The binder covers a patch of strands and loops on carbonic anhydrase from Smittium culicis. Aromatic and aliphatic side chains on the strands offer a surface for packing, with charged residues and exposed backbone around them. All structures and binding effects described here are computed, and none has been measured.

The target sequence, which may be one domain of the protein, is: MYILYLAFCKIPDLGTIFTLRNIANCVCKSDINSLSVVQYAIEGLGIKEIAVVGHTNCGGIEASLDIDALDGPIKDWLLPINKLYLDNKDEMDKLSCRKEKLDNLCKLNIRRVVGIIDELDFINKARSNGDIIKIKGWIYDIGSGGLHDLGITTH

The starting design, a helical minibinder of 92 residues, is: SRELDRAFREFRRAARRLAREFDPEHRALFERMVRNIRRNYESGNFEHSAVQVQIAADFAMDHLPPEVRRAIREGGNDEREAFARFIRVVLQ

Backbone model:
Amino acid sequence: MYILYLAFCKIPDLGTIFTLRNIANCVCKSDINSLSVVQYAIEGLGIKEIAVVGHTNCGGIEASLDIDALDGPIKDWLLPINKLYLDNKDEMDKLSCRKEKLDNLCKLNIRRVVGIIDELDFINKARSNGDIIKIKGWIYDIGSGGLHDLGITTH
Amino acid sequence: SRELDRAFREFRRAARRLAREFDPEHRALFERMVRNIRRNYESGNFEHSAVQVQIAADFAMDHLPPEVRRAIREGGNDEREAFARFIRVVLQ
Repeated sequence: MYILYLAFCKIPDLGTIFTLRNIANCVCKSDINSLSVVQYAIEGLGIKEIAVVGHTNCGGIEASLDIDALDGPIKDWLLPINKLYLDNKDEMDKLSCRKEKLDNLCKLNIRRVVGIIDELDFINKARSNGDIIKIKGWIYDIGSGGLHDLGITTH
Repeated sequence: SRELDRAFREFRRAARRLAREFDPEHRALFERMVRNIRRNYESGNFEHSAVQVQIAADFAMDHLPPEVRRAIREGGNDEREAFARFIRVVLQ
């Protein structure tokens, strides 16, 4: 089971795209590490395109549904995703199985993270200086190996 | 372009060599990833192809045997260069 989050940069073990990889593919305003990675990508490396890539069968997304079974830092990290589930419970309750709920929650979390990045001060600063900064949301289907654009790219 | 086609062929050869280093379950999934990369490349979806190569690279570094991962990290690995070159040429 993978947790994938991509920010384009120059320091790969294999390949050439700069990546931030963490549980559930998140950027959080209270997390100086994820914020610093995004800032360095934009301001240090001149990156203009950021892809938030989630994946199906994500253990972090699944763990967020049973948040009370968690404790410590991982609970705090996943709590916003549990809140996202609860805020969309009417939509979730219409889905027929657990896999559909998890895939839908994964897509909602990708949209949430795109929104967080899109609103960051250093993203807006770069745009005000004339840069076109695109924040993309994609989902990777582990079963098929396919990558799908969610159609939520910001400018 | 001629350069892009060469880079893709080199990527495919490198991916086939790397596939042999996985256990059977991970090999099957890696080969499916490579087939999807090819389909996106052949249909002109180059940005998706480049990102999928990076996803496949990360998958490899997560699941290859430790000795193979060590060799990649220490440099001088033809597969590393082939993956990197394809991404660079595609994103030009």

Substitutions are always in the binder. Each candidate is made from, and compared with, the reference: the best design so far, initially the starting one.

Candidate p.Leu29Trp/p.Arg32Phe/p.Gln54Lys is predicted to bind far more weakly. In the reference, Leu29 on helix 2 grazes the target, Arg32 hydrogen-bonds to the backbone of target Gly143, and Gln54 on helix 3 bonds to that of target Leu14, Thr16 and Ile17. Losing these bonds could be costly, but the candidate cannot be placed reliably, and no single substitution can be blamed.

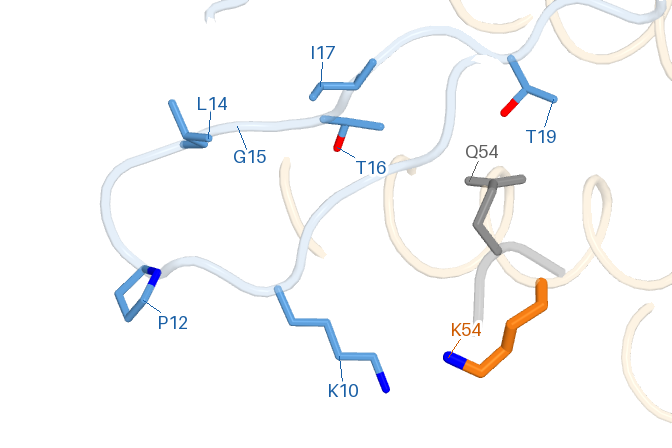
Substitution p.Gln54Lys, with the old side chain gray, the new one orange, and target residues including Leu14, Thr16 and Ile17 blue. These views use one predicted model apiece and draw its polar contacts as dashes; the text counts only contacts that most of the models share.

Candidate p.His48Glu/p.Ile55Phe/p.Glu79Leu is predicted to bind more weakly. On helix 3, His48 originally rests against target Trp138 and Leu147, and Ile55 against target Leu4 and Tyr140, while Glu79 on helix 5 hardly reaches the target. Charge or added bulk may suit this hydrophobic surface poorly, although the new arrangement is uncertain.

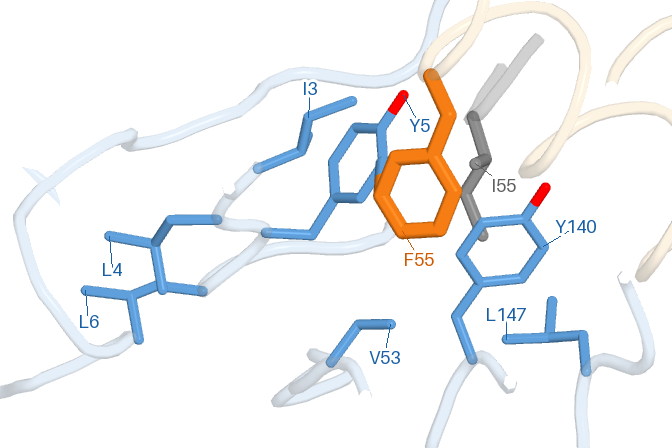
Substitution p.Ile55Phe with target Leu4, Tyr140 and Leu147.

With p.Ile55Lys alone, the design is predicted to bind far more weakly. No dependable model of the complex emerges, but a likely cause is the cost of burying a charge where isoleucine meets target Leu4 and Tyr140.

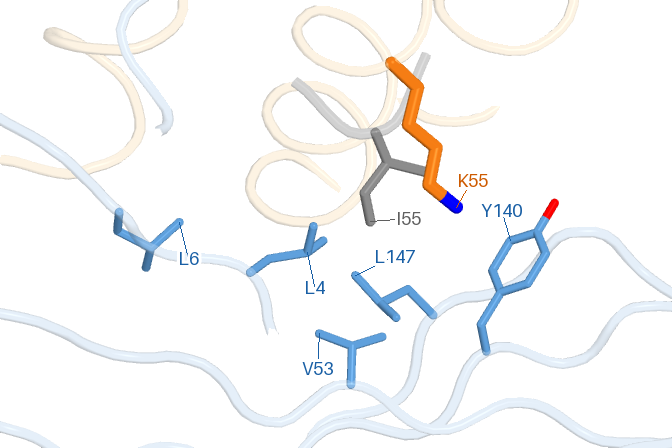
Substitution p.Ile55Lys with target Leu4, Val53 and Tyr140.

The helix 3 charge reversal p.Glu47Lys is predicted to bind more weakly. Glu47 forms a salt bridge with target Lys136 and leans on target Trp138, but lies near the target's like-charged Glu49. Lysine pairs with Glu49 and faces repulsion from Lys136 instead. It thus trades one conflict for another while losing the tryptophan contact, which may explain the result.

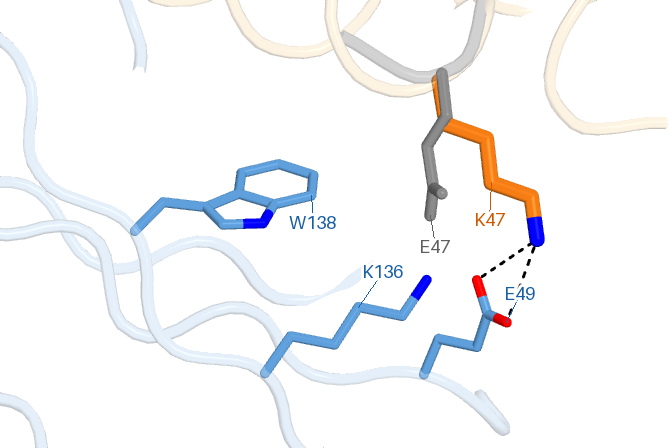
Substitution p.Glu47Lys with target Glu49, Lys136 and Trp138.

For p.Glu47Tyr/p.Phe59His/p.Met61Ser, all on helix 3, the prediction is weaker binding. The candidate removes the charge that pairs with target Lys136, alters the ring lying against target Tyr2, and shortens a side chain that skims target Asp13 and Leu14. Its placement is too uncertain to reveal new contacts.

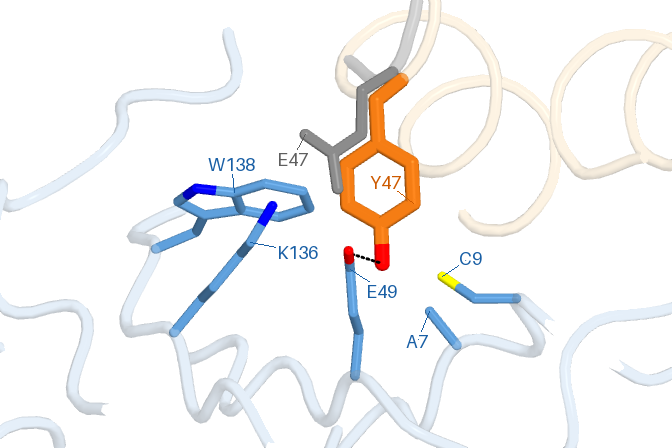
Substitution p.Glu47Tyr with target Glu49, Lys136 and Trp138.

Candidate p.Arg12Glu/p.Leu29Gln/p.His48Met is predicted to bind more tightly and becomes the reference. Gln29 hydrogen-bonds to the backbone of target Ile142, which a leucine side chain cannot do. Flexible, nonpolar Met48 keeps histidine's contacts with target Trp138 and Leu147 and extends to His148 and Asp149. Position 12, on helix 1, has no lasting contact in either form. Elsewhere, binder Asn40 gains a bond to the backbone of Leu147, and binder Asp62 loses its salt bridge with target Arg21. Positions 29 and 48 are plausible contributors, but this comparison cannot separate them.

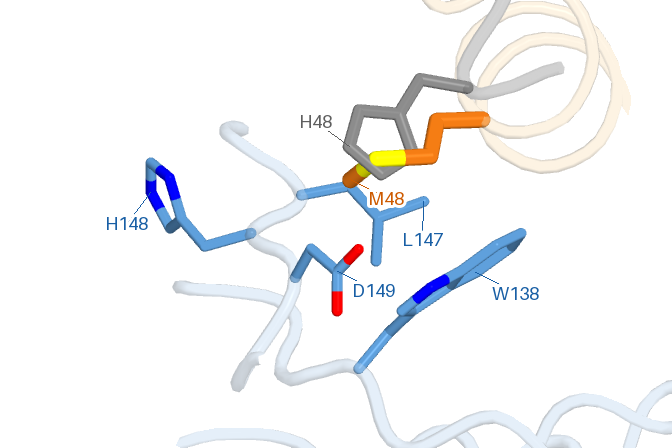
Substitution p.His48Met with target Trp138, Leu147, His148 and Asp149.

Carrying p.Glu79Ala, the binder is predicted to bind more weakly. Neither side chain steadily touches the target, so direct contacts offer no explanation. Further along helix 5, Arg88 loses its packing against target Gly15, and Leu91 against target Lys10, which suggests an indirect effect.

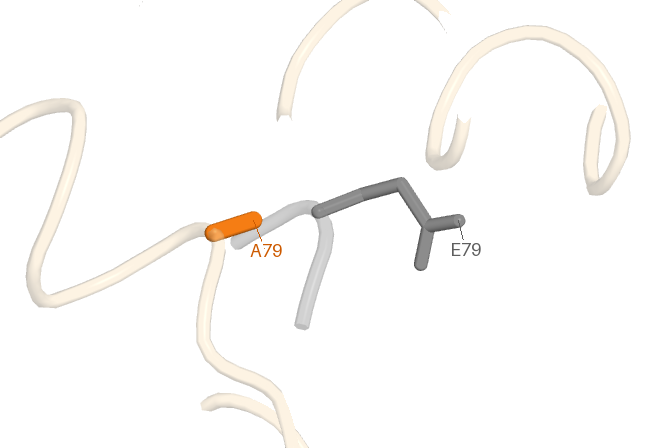
Substitution p.Glu79Ala, with no target residue near enough to draw.

Candidate p.Leu91Gln is predicted to bind about as tightly as the reference and is not kept. Leucine lies against target Cys9, Lys10 and Ile17, whereas glutamine hydrogen-bonds to the backbone of target Cys9 and Thr16. Binder Ala84 and Ile87 also replace Arg88 against target Gly15. The gains and losses appear to balance.

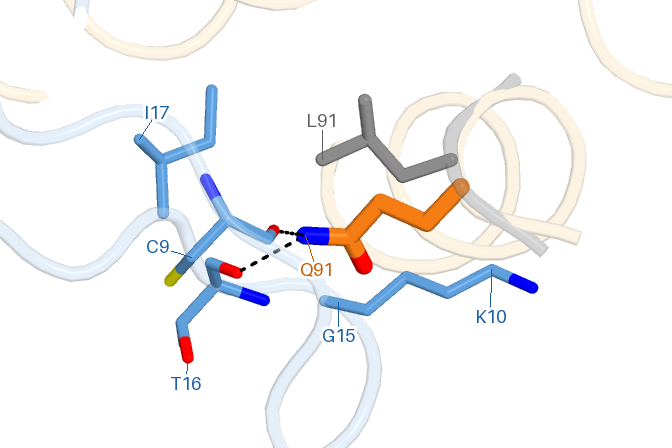
Substitution p.Leu91Gln with target Cys9, Lys10, Thr16 and Ile17.

With p.Asn40Gln on helix 2, the design is predicted to bind more tightly, and it becomes the reference. Both amides hydrogen-bond to the backbone of target Leu147, and binder Leu91 loses contact with target Ile17. The extra methylene may allow better bond geometry, but the contacts alone do not explain the gain.

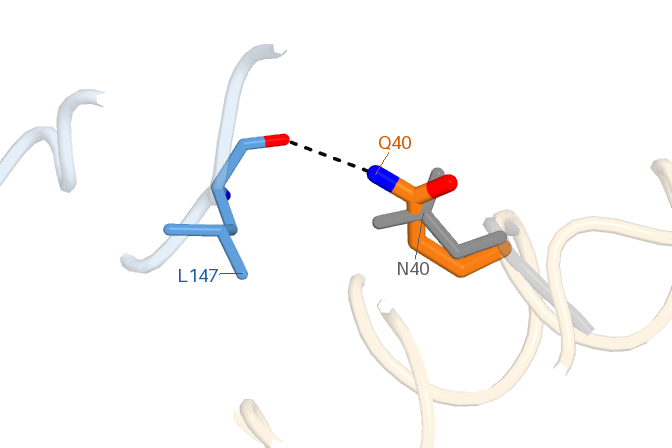
Substitution p.Asn40Gln with target Leu147.

Candidate p.Gln29Leu/p.Asn36Ala/p.Glu47Gln is predicted to bind more weakly. Positions 29 and 36 give up hydrogen bonds to the backbone of target Ile142 and Ser144, respectively. Neutral Gln47 replaces the salt bridge with hydrogen bonds to target Glu49 and Lys136, and target Arg21 switches partners from binder Asp58 to Asp62. Any of the substitutions could contribute.

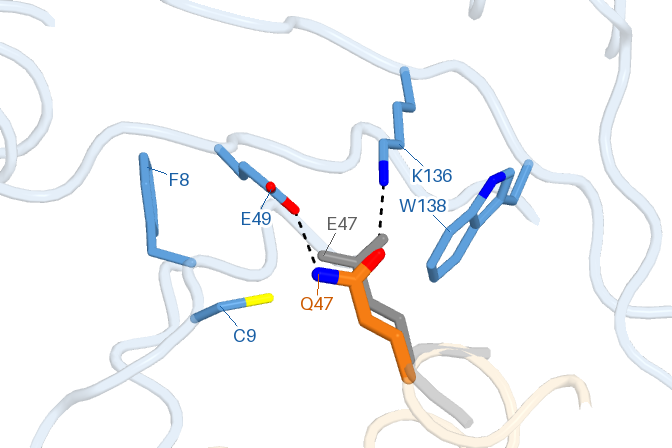
Substitution p.Glu47Gln with target Cys9, Glu49 and Lys136.

On its own, p.Gln29Met is predicted to bind far more weakly. Methionine settles against target Ile142 but cannot reproduce glutamine's hydrogen bond to its backbone. Added packing by binder Met33 and Leu91 does not compensate, suggesting that this loop is better served by a polar partner.

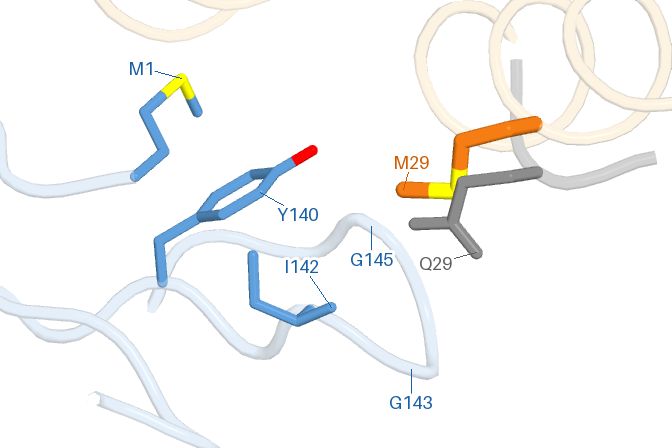
Substitution p.Gln29Met with target Tyr140, Ile142 and Gly143.

Candidate p.Asp62Ile leaves predicted binding essentially unchanged and is not carried forward. In the reference, this helix 3 aspartate only brushes target Tyr2, and isoleucine finds no steady partner, so little seems to be at stake.

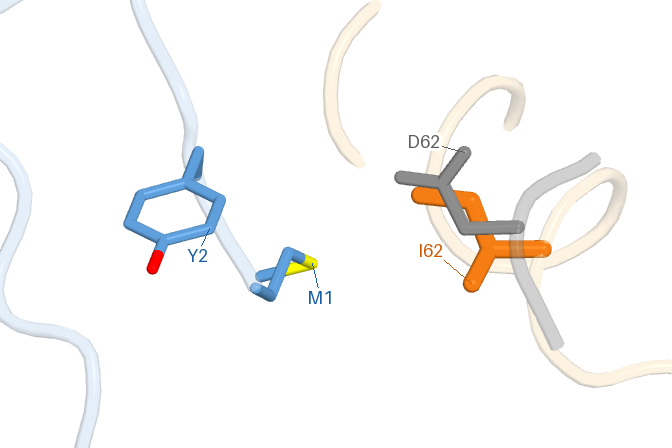
Substitution p.Asp62Ile with target Met1 and Tyr2.

With p.Asn36Val on helix 2, the binder is predicted to bind far more weakly. Asparagine bonds to the backbone of target Ser144 and lies against Gly145 and Gly146, while valine retains only the Gly145 contact. A branched, nonpolar side chain may fit poorly so close to polar backbone.

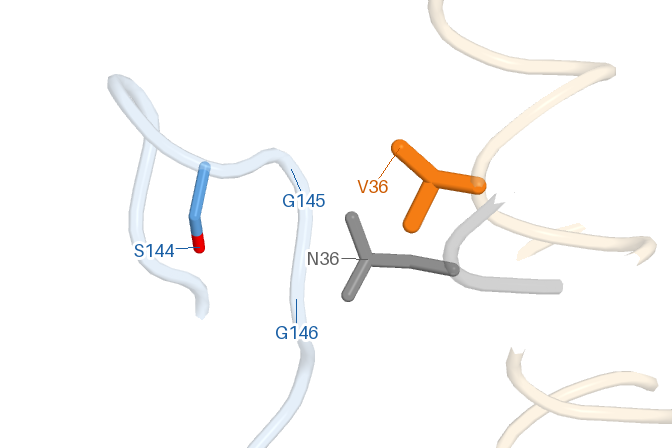
Substitution p.Asn36Val with target Ser144, Gly145 and Gly146.

At the same position, p.Asn36Gly is predicted to bind more tightly and becomes the reference. Glycine scarcely touches the loop, but binder Arg39 now bonds to the backbone of target Ser144, binder Gln52 bonds to that of Gly145, and binder Met33 meets target Tyr140. Binder Arg32 loses its bond to target Gly143. Removing the side chain may let neighbors engage the loop. Neither valine nor the earlier alanine brings such a replacement bond to Ser144.

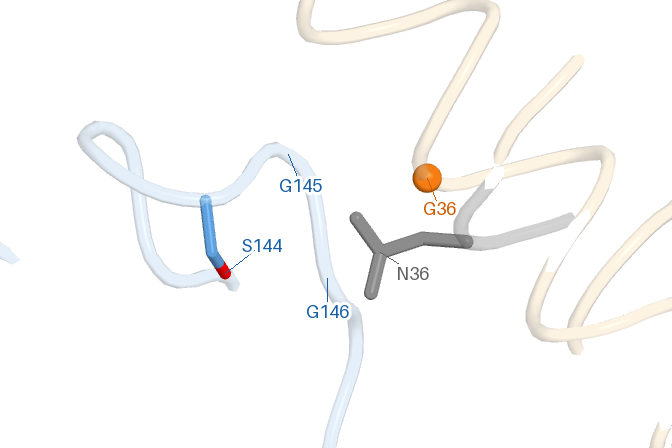
Substitution p.Asn36Gly with target Ser144, Gly145 and Gly146.

Candidate p.Val51Tyr, on helix 3, is predicted to bind about equally well, so valine stays. Valine contacts target Trp138 and Leu147. The larger ring keeps Trp138 and reaches target Phe8 and Ile17, leaving Leu147 to binder Ile55. There appears to be room for bulk, with no clear benefit.

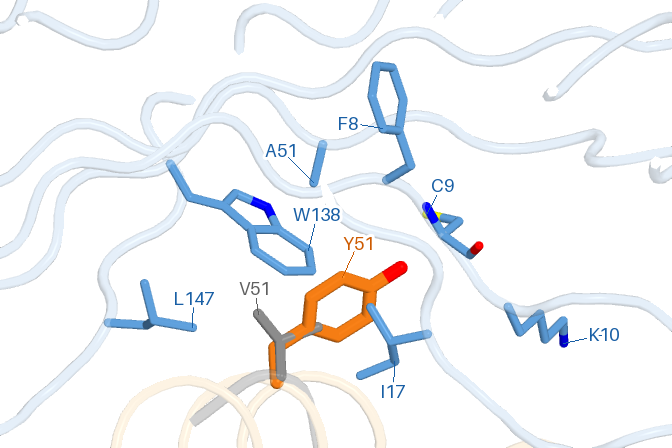
Substitution p.Val51Tyr with target Phe8, Ile17, Trp138 and Leu147.

For p.His63Trp, also on helix 3, the prediction is far weaker binding. Neither residue makes a persistent target contact. Binder Ile55 loses its packing against target Tyr140, while binder Arg32 and Phe59 gain contacts. The effect may be indirect, and these shifts do not readily explain its size.

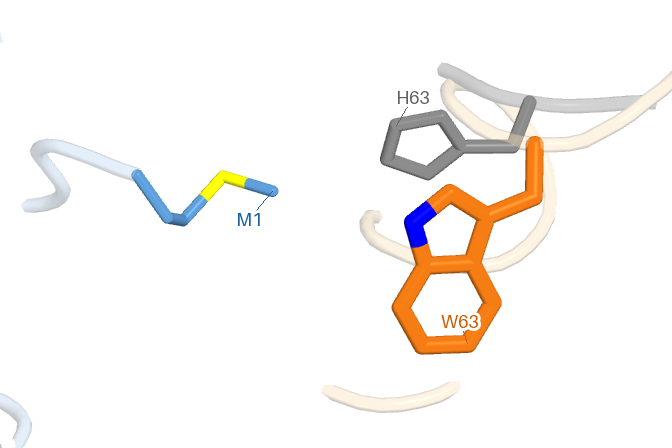
Substitution p.His63Trp with target Met1.

The best design overall carries p.Arg12Glu/p.Leu29Gln/p.Asn36Gly/p.Asn40Gln/p.His48Met. It is predicted to bind far more tightly than the starting design, and its interface is modelled with confidence.

Its sequence is: SRELDRAFREFERAARRLAREFDPEHRAQFERMVRGIRRQYESGNFEMSAVQVQIAADFAMDHLPPEVRRAIREGGNDEREAFARFIRVVLQ

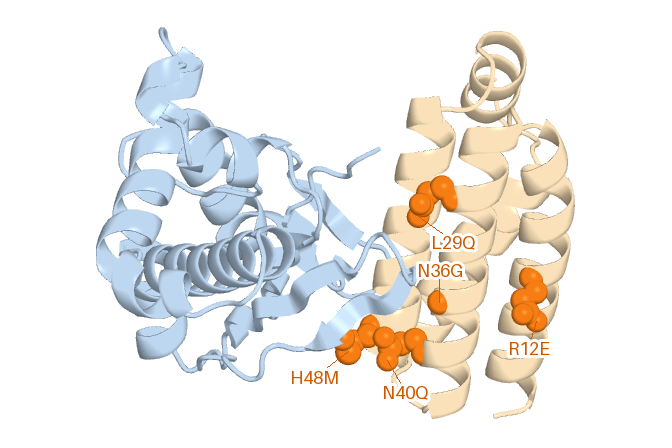
The final complex, with the target pale blue, the binder pale orange, and side chains that differ from the start as orange spheres.

For this target, the predictions favor a nonpolar center on binder helix 3, with Met48 and Val51 against target Trp138 and Leu147, and Ile55 against target Tyr5 and Tyr140. Beside it, they favor polar side chains that reach the target backbone from Ile142 to Leu147: glutamine at binder positions 29 and 40, supported by Arg39 and Gln52, with glycine at 36 apparently making room. Binder Glu47 and Asp62 pair with target Lys136 and Arg21, although the latter bridge comes and goes between designs. Positions 51, 62 and 91 each tolerate the one alternative tried.

The predictions argue against lysine at binder position 47 or 55, methionine at 29 and valine at 36. They also disfavor tryptophan at 63 and alanine at 79, so a position without steady target contacts is not necessarily free to change.